Interviewer: What chemical problem does this site pose?

Designer: The target is a PTS EIIA type-4 domain-containing protein from Bacillota. The site mixes exposed hydrophobic side chains with many acidic ones, so a binder has to cover greasy surface while accommodating negative charge. Every structure and binding outcome here is computed, and none is measured.

Interviewer: The target sequence is: MVSILISGHGQISLGVLDAFEMIFGADPDVQAVPFLKGEGLPQVNEKFTNVYNTLDGNQELLILVDVFGGTPYNAAAQLAFGKENVDIVTGVNLPMLLEAAAGKNQSLAQLVEYLKEVSKDGIKNFKEEVRGIQTDEEDEEDLL

The starting design, a 68-residue minibinder, is: SPPLFRTYRQFPRIRDALILELGYFRRQIAALAAAGRADSRAGRSFRAQDAEAQRLFDDLVDRFLRLR

Backbone model:
């Protein structure tokens, strides 16, 4: 079972969690631990480490952060280094969190592979979607 | 288990539907529990539907990773 920690600068993780709960409901395996003004890497690493230390020995941890190389990422990387049961994915948003939470029964490695493939699907542009809708309408009558 | 999708274009639509169903069933389960009705017929029905939707989502992910 994968436990999910979301983080990022300021209120972003709290906002993503709030939106997630509107759609998916509260999930005891999904929590937000923000990087707030006045904190540095040691404070954020301590918060992440405290979450890790609450896990059962059979649990894995997926940390979703806002940007690669920021303080939340670096704090998570310090925790994850040398641990097979901890991994990090960057670019957290609502679609990514929904996919991660729905996929918690996967192994950590499989869930991370899945998220890397499908998270880009949540990024679309209107003009391309209009062209795709026309193509899908032409083929959709063949769907069962 | 039957295939969840026959073309790559079906995958996002089916995935989105399953995620929304999971969310709906889980919110109904939580609402019934808050009302003291977790073990009602409706509560058992929503838990069964949630379990089935979860099983289908797990199979969808497994298929995607095998076939990509």
């Amino acid at each position: 079972m994968v436990s999910i920690l979301i983080s990022g600068h300021g209120q972003i993780s709290l906002g993503v969690l709030d939106a997630f709960e509107m759609i998916f409901g509260a999930d005891p395996d999904v929590q937000a631990v923000p990087f707030l003004k006045g904190e540095g890497l040691p404070q954020v690493n301590e918060k992440f480490t405290n979450v890790y230390n609450t896990l059962d020995g059979n649990q894995e941890l997926l940390i979703l952060v806002d940007v690669f190389g920021g303080t939340p990422y670096n704090a998570a990387a310090q925790l994850a280094f040398g641990k097979e049961n901890v991994d990090i994915v960057t670019g957290v948003n609502l679609p990514m969190l929904l996919e991660a939470a729905a996929g918690k029964n996967q192994s950590l490695a499989q869930l991370v592979e899945y998220l890397k493939e499908v998270s880009k699907d949540g990024i679309k542009n209107f003009k391309e979607e209009v062209r795709g809708i026309q193509t899908d309408e032409e083929d959709e009558e063949d769907l069962l | 288990s039957p295939p969840l999708f026959r073309t790559y274009r079906q995958f996002p639509r089916i995935r989105d539907a399953l995620i929304l169903e999971l969310g709906y069933f889980r919110r109904q389960i939580a609402a019934l529990a808050a009302a003291g009705r977790a073990d009602s017929r409706a509560g058992r029905s929503f838990r069964a539907q949630d379990a089935e939707a979860q099983r289908l989502f797990d199979d969808l992910v497994d298929r995607f990773l095998r076939l990509r």

It meets the target with two helices and is our first working design. With Arg15→Asp and Asp62→Asn together, is the binder predicted to become less sticky?

Designer: Yes, far less, and no reliable bound structure emerges. Binder Arg15, in the first helix, forms salt bridges with target Glu99 and Asp121, while Asp62, in the second, only grazes target Gln106. Putting a negative charge among those acids is the likelier culprit, though the edits aren't separated. Neither is kept.

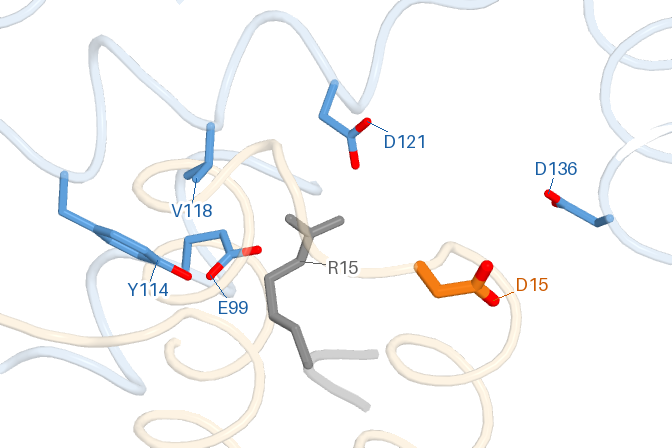
Arg15→Asp is laid onto the earlier pose near target Glu99 and Asp121, with the old side chain gray, the new one orange and target residues blue. Only one of the repeated predictions is pictured each time, with dashes for its possible hydrogen bonds; the text follows the consensus of the predictions, so the two can differ.

Interviewer: Do Arg9→Tyr and Phe64→Glu make it stick better?

Designer: No, predicted binding is far worse, with no dependable placement, so both are dropped. Binder Arg9 pairs with target Asp136, and Phe64, in the second helix, rests against target Tyr114, Glu117 and Val118. Tyrosine gives up a charge pair, and glutamate brings an acid to a partly greasy, already acidic patch. Either could be responsible.

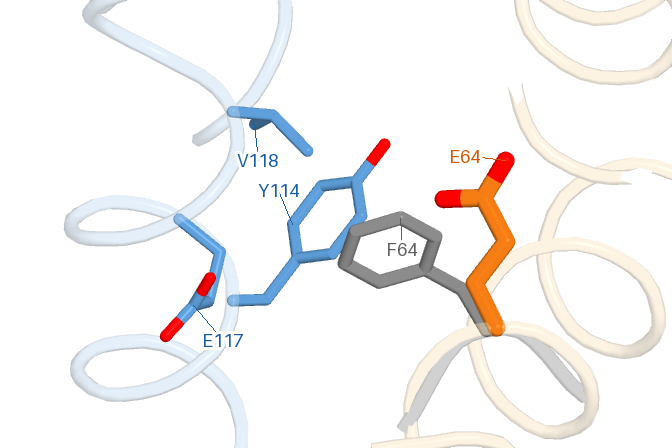
Phe64→Glu is overlaid on the earlier pose beside target Tyr114, Glu117 and Val118.

Interviewer: Is it a worse binder after Phe11→His?

Designer: Yes, it is expected to bind far worse, and its position on the target becomes uncertain. Binder Phe11, in the first helix, lies against target Tyr114 and Val118. Histidine keeps a flat ring but is smaller and more polar, which suggests this spot needs a hydrophobic one. Phe11 stays.

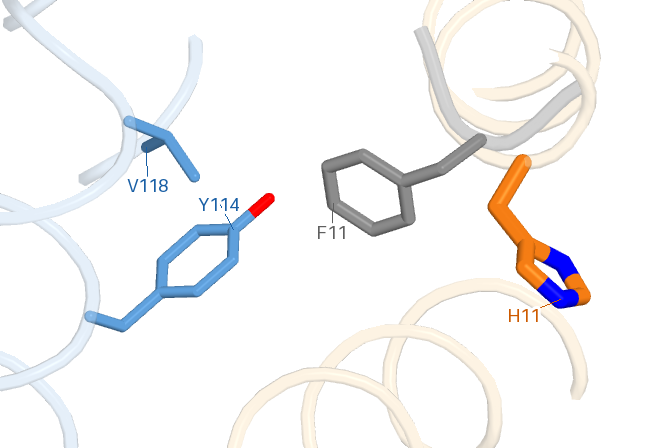
Phe11→His is shown on the earlier pose with target Tyr114 and Val118.

Interviewer: Would Leu60→Pro with Leu65→Val hold the target more firmly?

Designer: No, far less firmly in the prediction, which finds no trustworthy arrangement. Both sit in the binder's second helix, where Leu60 brushes target Tyr114 and Leu65 covers Gln110, Glu113 and Tyr114. Proline may break the helix, and valine has less reach than leucine. The blame can't be divided, and both are discarded.

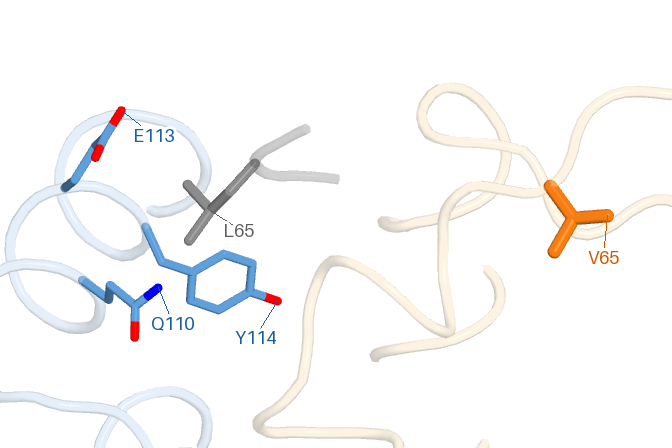
Leu65→Val is placed on the earlier pose near target Gln110, Glu113 and Tyr114.

Interviewer: Would Arg68→Ala hurt?

Designer: No, it is predicted to have no real effect. Arg68, the binder's last residue, lies along target Glu113 and Glu117 and forms a salt bridge with Glu113. Alanine makes no lasting contact. A charge pair at an exposed chain end may be worth little, since water competes for it. With nothing gained, the working design keeps arginine.

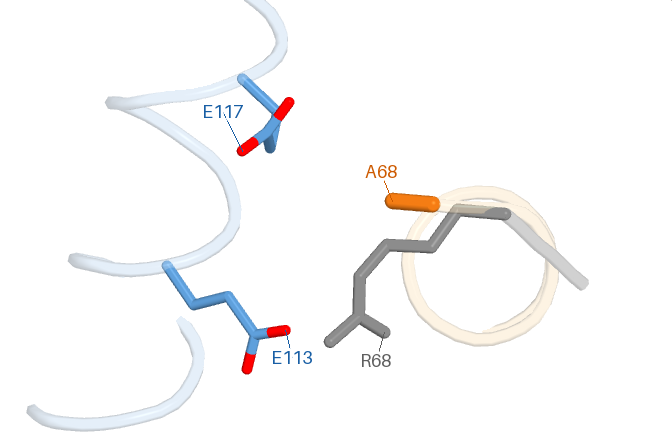
Arg68→Ala appears beside target Glu113 and Glu117.

Interviewer: With Phe64→Asn, does the binder become less sticky?

Designer: Yes, it is modelled as less sticky. Asparagine still touches target Tyr114 but loses the ring's contacts with Glu117 and Val118. This edit comes alone, and it suggests that the position needs a broad nonpolar side chain, which also fits the earlier glutamate variant. Phe64 remains.

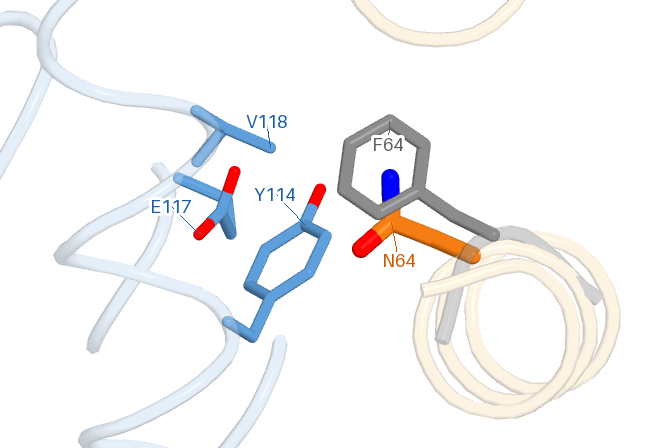
Phe64→Asn is shown with target Tyr114, Glu117 and Val118.

Interviewer: Do Tyr8→Arg and Leu67→Ala make it stick better?

Designer: Yes, they improve predicted binding. Binder Tyr8, in the first helix, has no persistent target contact, and arginine there just reaches Asp142 in the target's acidic tail. Position 67 makes no stable contact as either leucine or alanine. Added positive charge may help, but such thin contacts don't explain the gain or assign it to either edit. Both enter the working design.

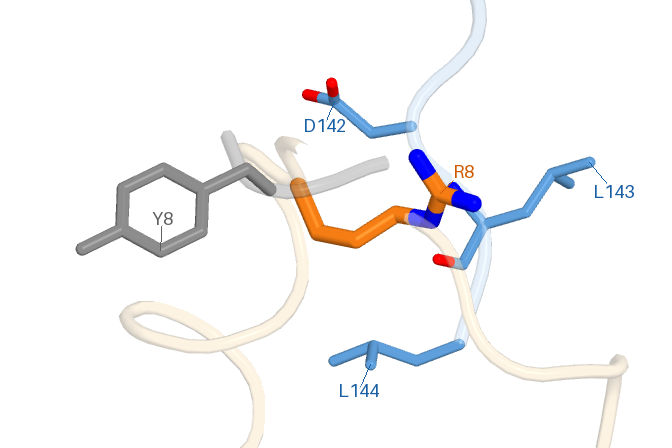
Tyr8→Arg is drawn near target Asp142, Leu143 and Leu144.

Interviewer: Is it a worse binder after Gln54→Leu?

Designer: Yes, far worse by prediction, with no credible docked structure. Binder Gln54, in the second helix, hydrogen-bonds to the backbone of target Ala102. Leucine's side chain can't do that and may leave a backbone polar group covered without a partner. Glutamine stays.

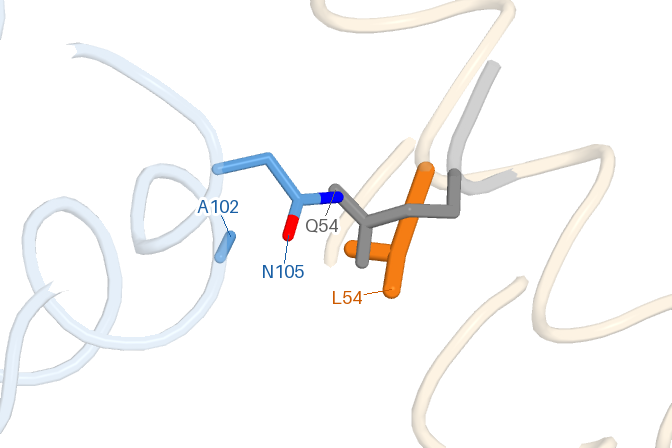
Gln54→Leu is superimposed on the earlier pose by target Ala102 and Asn105.

Interviewer: Would Gly23→Trp with Arg27→Gln give a firmer hold?

Designer: No, the computed hold is far weaker, and the binder finds no convincing position. In its first helix, Gly23 sits just within reach of target Ile23 and Phe24, while Arg27 leans on target Ile23 and hydrogen-bonds to its backbone. Tryptophan may not fit where glycine does, and glutamine may be too short to replace arginine. Either could explain it, and neither is adopted.

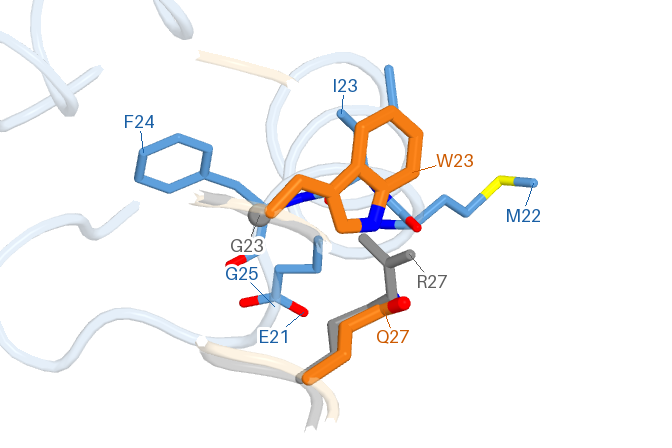
Gly23→Trp and Arg27→Gln are laid onto the earlier pose near target Ile23 and Phe24.

Interviewer: Would Gln54→Phe hurt?

Designer: Yes, it's predicted to hurt badly, again leaving no reliable complex. Like leucine, phenylalanine can't supply glutamine's hydrogen bond to the backbone of target Ala102. Hydrophobic replacements of different shapes fare alike, which points to a need for polarity or for glutamine's particular fit. Gln54 is retained.

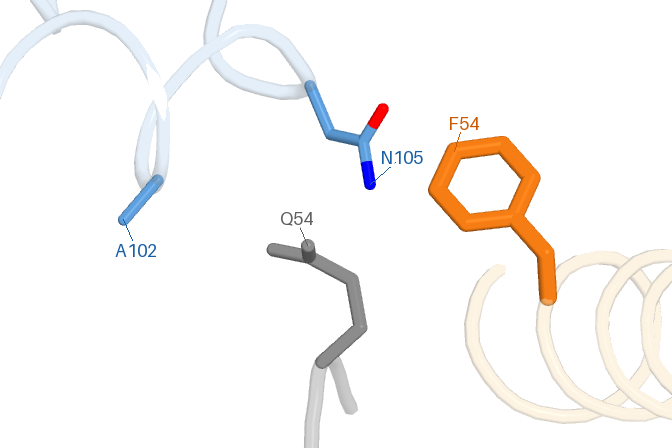
Gln54→Phe is overlaid on the earlier pose beside target Ala102 and Asn105.

Interviewer: With Pro12→Arg, does the binder become less sticky?

Designer: No, it is predicted to become stickier. Binder Pro12, in the first helix, only skims target Asp121, whereas arginine settles against it. Nearby, binder Arg8 gains a salt bridge with Asp121 and a hydrogen bond to the backbone of target Glu117, and binder Arg6 makes a backbone-to-backbone hydrogen bond with target Leu144. The added charge suits this acidic area, and removing proline may let the segment sit better. The edit joins the working design.

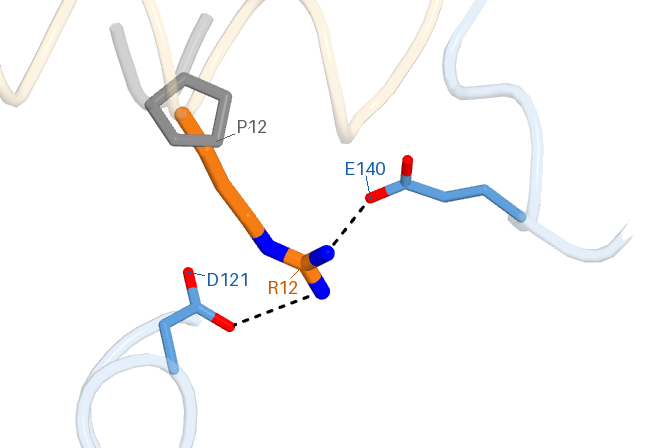
Pro12→Arg is shown with target Asp121 and Glu140.

Interviewer: Does Arg8→Lys make it stick better?

Designer: No, predicted binding stays roughly where it is. Lysine gives up arginine's links to target Glu117 and Asp121 and lies against target Asp142 and Leu144 instead. Perhaps a long, positive side chain has several comparable options here, so no particular pairing is essential. The working design keeps Arg8.

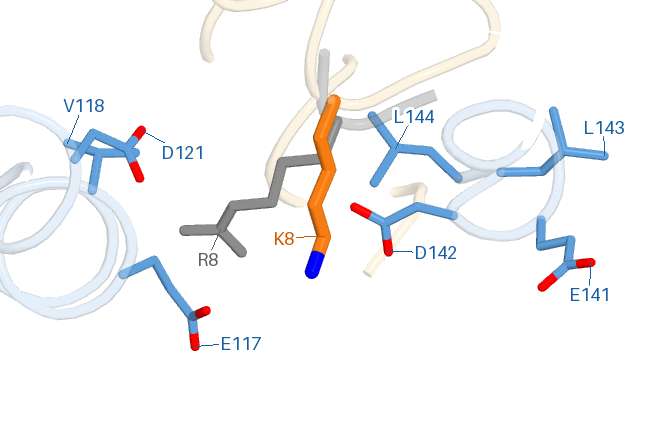
Arg8→Lys appears among target Glu117, Asp121, Asp142 and Leu144.

Interviewer: Is it a worse binder after Ala51→Pro?

Designer: Yes, it is expected to bind far worse, with no well-defined placement. Binder Ala51 has no regular contact with the target, so lost contacts don't explain this. It sits in the second helix, about a turn before Gln54, and proline probably distorts the backbone that presents the binding face. Alanine stays.

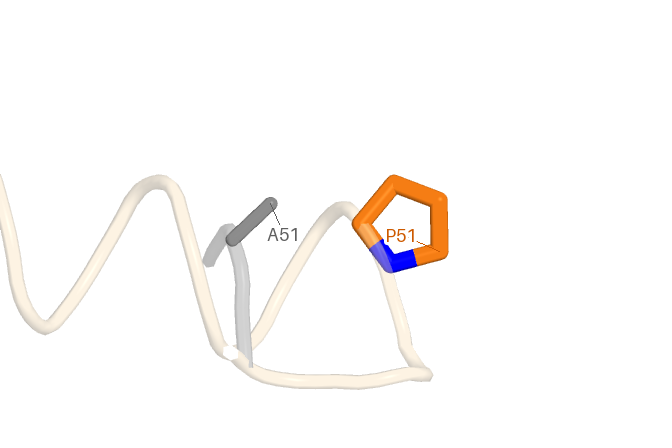
Ala51→Pro is placed on the earlier pose, with no target residue close enough to draw.

Interviewer: Would Asp58→Tyr hold the target more firmly?

Designer: No, less firmly in the model. Binder Asp58, in the second helix, hydrogen-bonds to target Asn105. Tyrosine trades that bond for packing against Asn105 and Gln106. Binder Ala67 picks up contact with target Leu144, but Gln54 loses its bond to target Ala102. The bulky ring seems to disturb a polar fit that added packing can't replace, so it is left out.

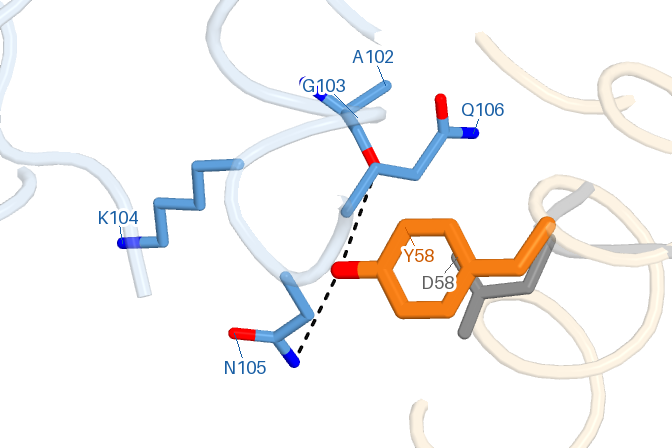
Asp58→Tyr is drawn beside target Ala102, Asn105 and Gln106.

Interviewer: Would Phe5→Met and Val61→Ala hurt?

Designer: Yes, they're predicted to hurt a great deal. Binder Phe5, in the opening loop, lightly touches target Leu144, and methionine loses that contact. Val61, in the second helix, meets target Gln106 and Tyr114, while alanine reaches only Tyr114.

Elsewhere, binder Arg6 and Arg8 lose their hydrogen bonds to the target backbone, and Phe11 leaves Tyr114. Binder Arg12 and Arg15 gain contact with target Lys124 and Val118, respectively, but binder Asp16 comes close to the like-charged target Glu99. That looks like a shifted interface, which either edit might cause. Both are set aside.

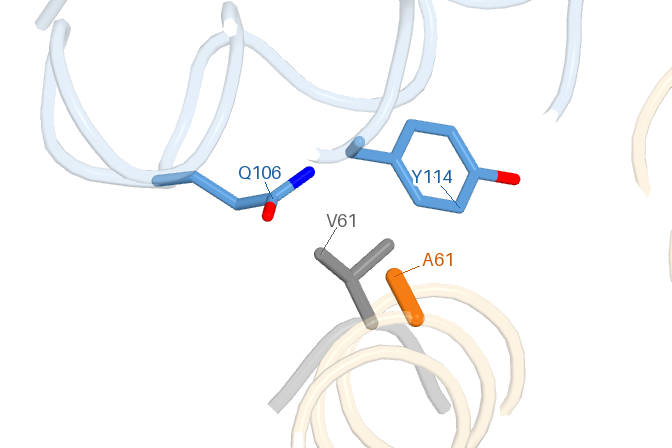
Val61→Ala is shown with target Gln106 and Tyr114.

Interviewer: With Ile19→Val and Arg27→Phe, does the binder become less sticky?

Designer: Yes, the prediction is less sticky. Binder Ile19, in the first helix, spans target Phe24, Leu98 and Glu99, while valine keeps only Phe24. Phe27 exchanges arginine's hold on target Ile23 for contact with Met22, Phe24 and Gly25, including a backbone-to-backbone hydrogen bond with Phe24.

Binder Arg9 and Leu22 gain contact with target Glu138 and Ala102, respectively. However, binder Asp58 loses its bond to target Asn105, and binder Asp16 again approaches target Glu99. The new contacts apparently don't cover the losses, though neither edit is isolated. Neither is carried forward.

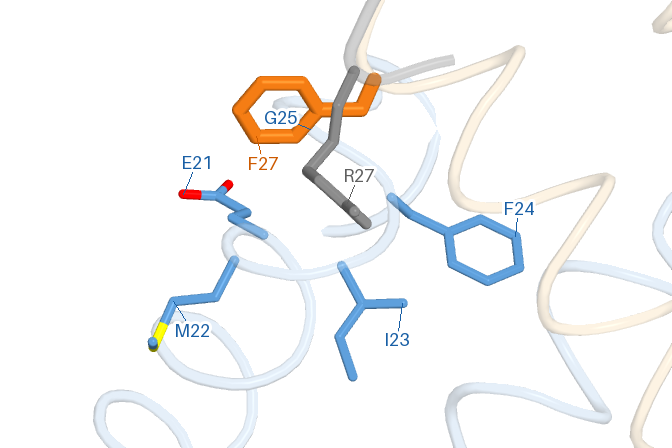
Arg27→Phe appears beside target Met22, Ile23, Phe24 and Gly25.

Interviewer: Which design comes out best overall?

Designer: The one carrying Tyr8→Arg, Pro12→Arg and Leu67→Ala. It is predicted to bind far better than the start, with a confidently modelled interface.

Its sequence is: SPPLFRTRRQFRRIRDALILELGYFRRQIAALAAAGRADSRAGRSFRAQDAEAQRLFDDLVDRFLRAR

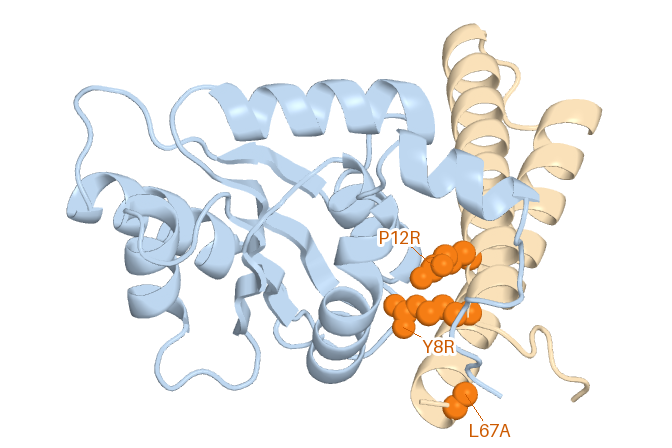
The whole final complex is shown with the target pale blue, the binder pale orange and the side chains that differ from the start as orange spheres.

Interviewer: What does this target want from a binder?

Designer: The predictions favor hydrophobic rings at binder positions 11 and 64, against target Tyr114 and Val118, and glutamine at 54 and aspartate at 58 to hydrogen-bond with target Ala102 and Asn105. Near the acidic patch around target Asp121, they favor arginine at 12 and accept arginine or lysine at 8. The salt bridge from binder Arg68 appears dispensable.

Binder Arg15, Ile19, Gly23, Arg27, Val61 and Leu65 look worth keeping, though each is changed only alongside another edit. Binder Leu22, Arg26 and Phe57 also line the interface but are untested. The predictions argue against proline within the second helix, polar replacements for the rings at 11 and 64, and greasy or bulky side chains where the binder hydrogen-bonds to the target.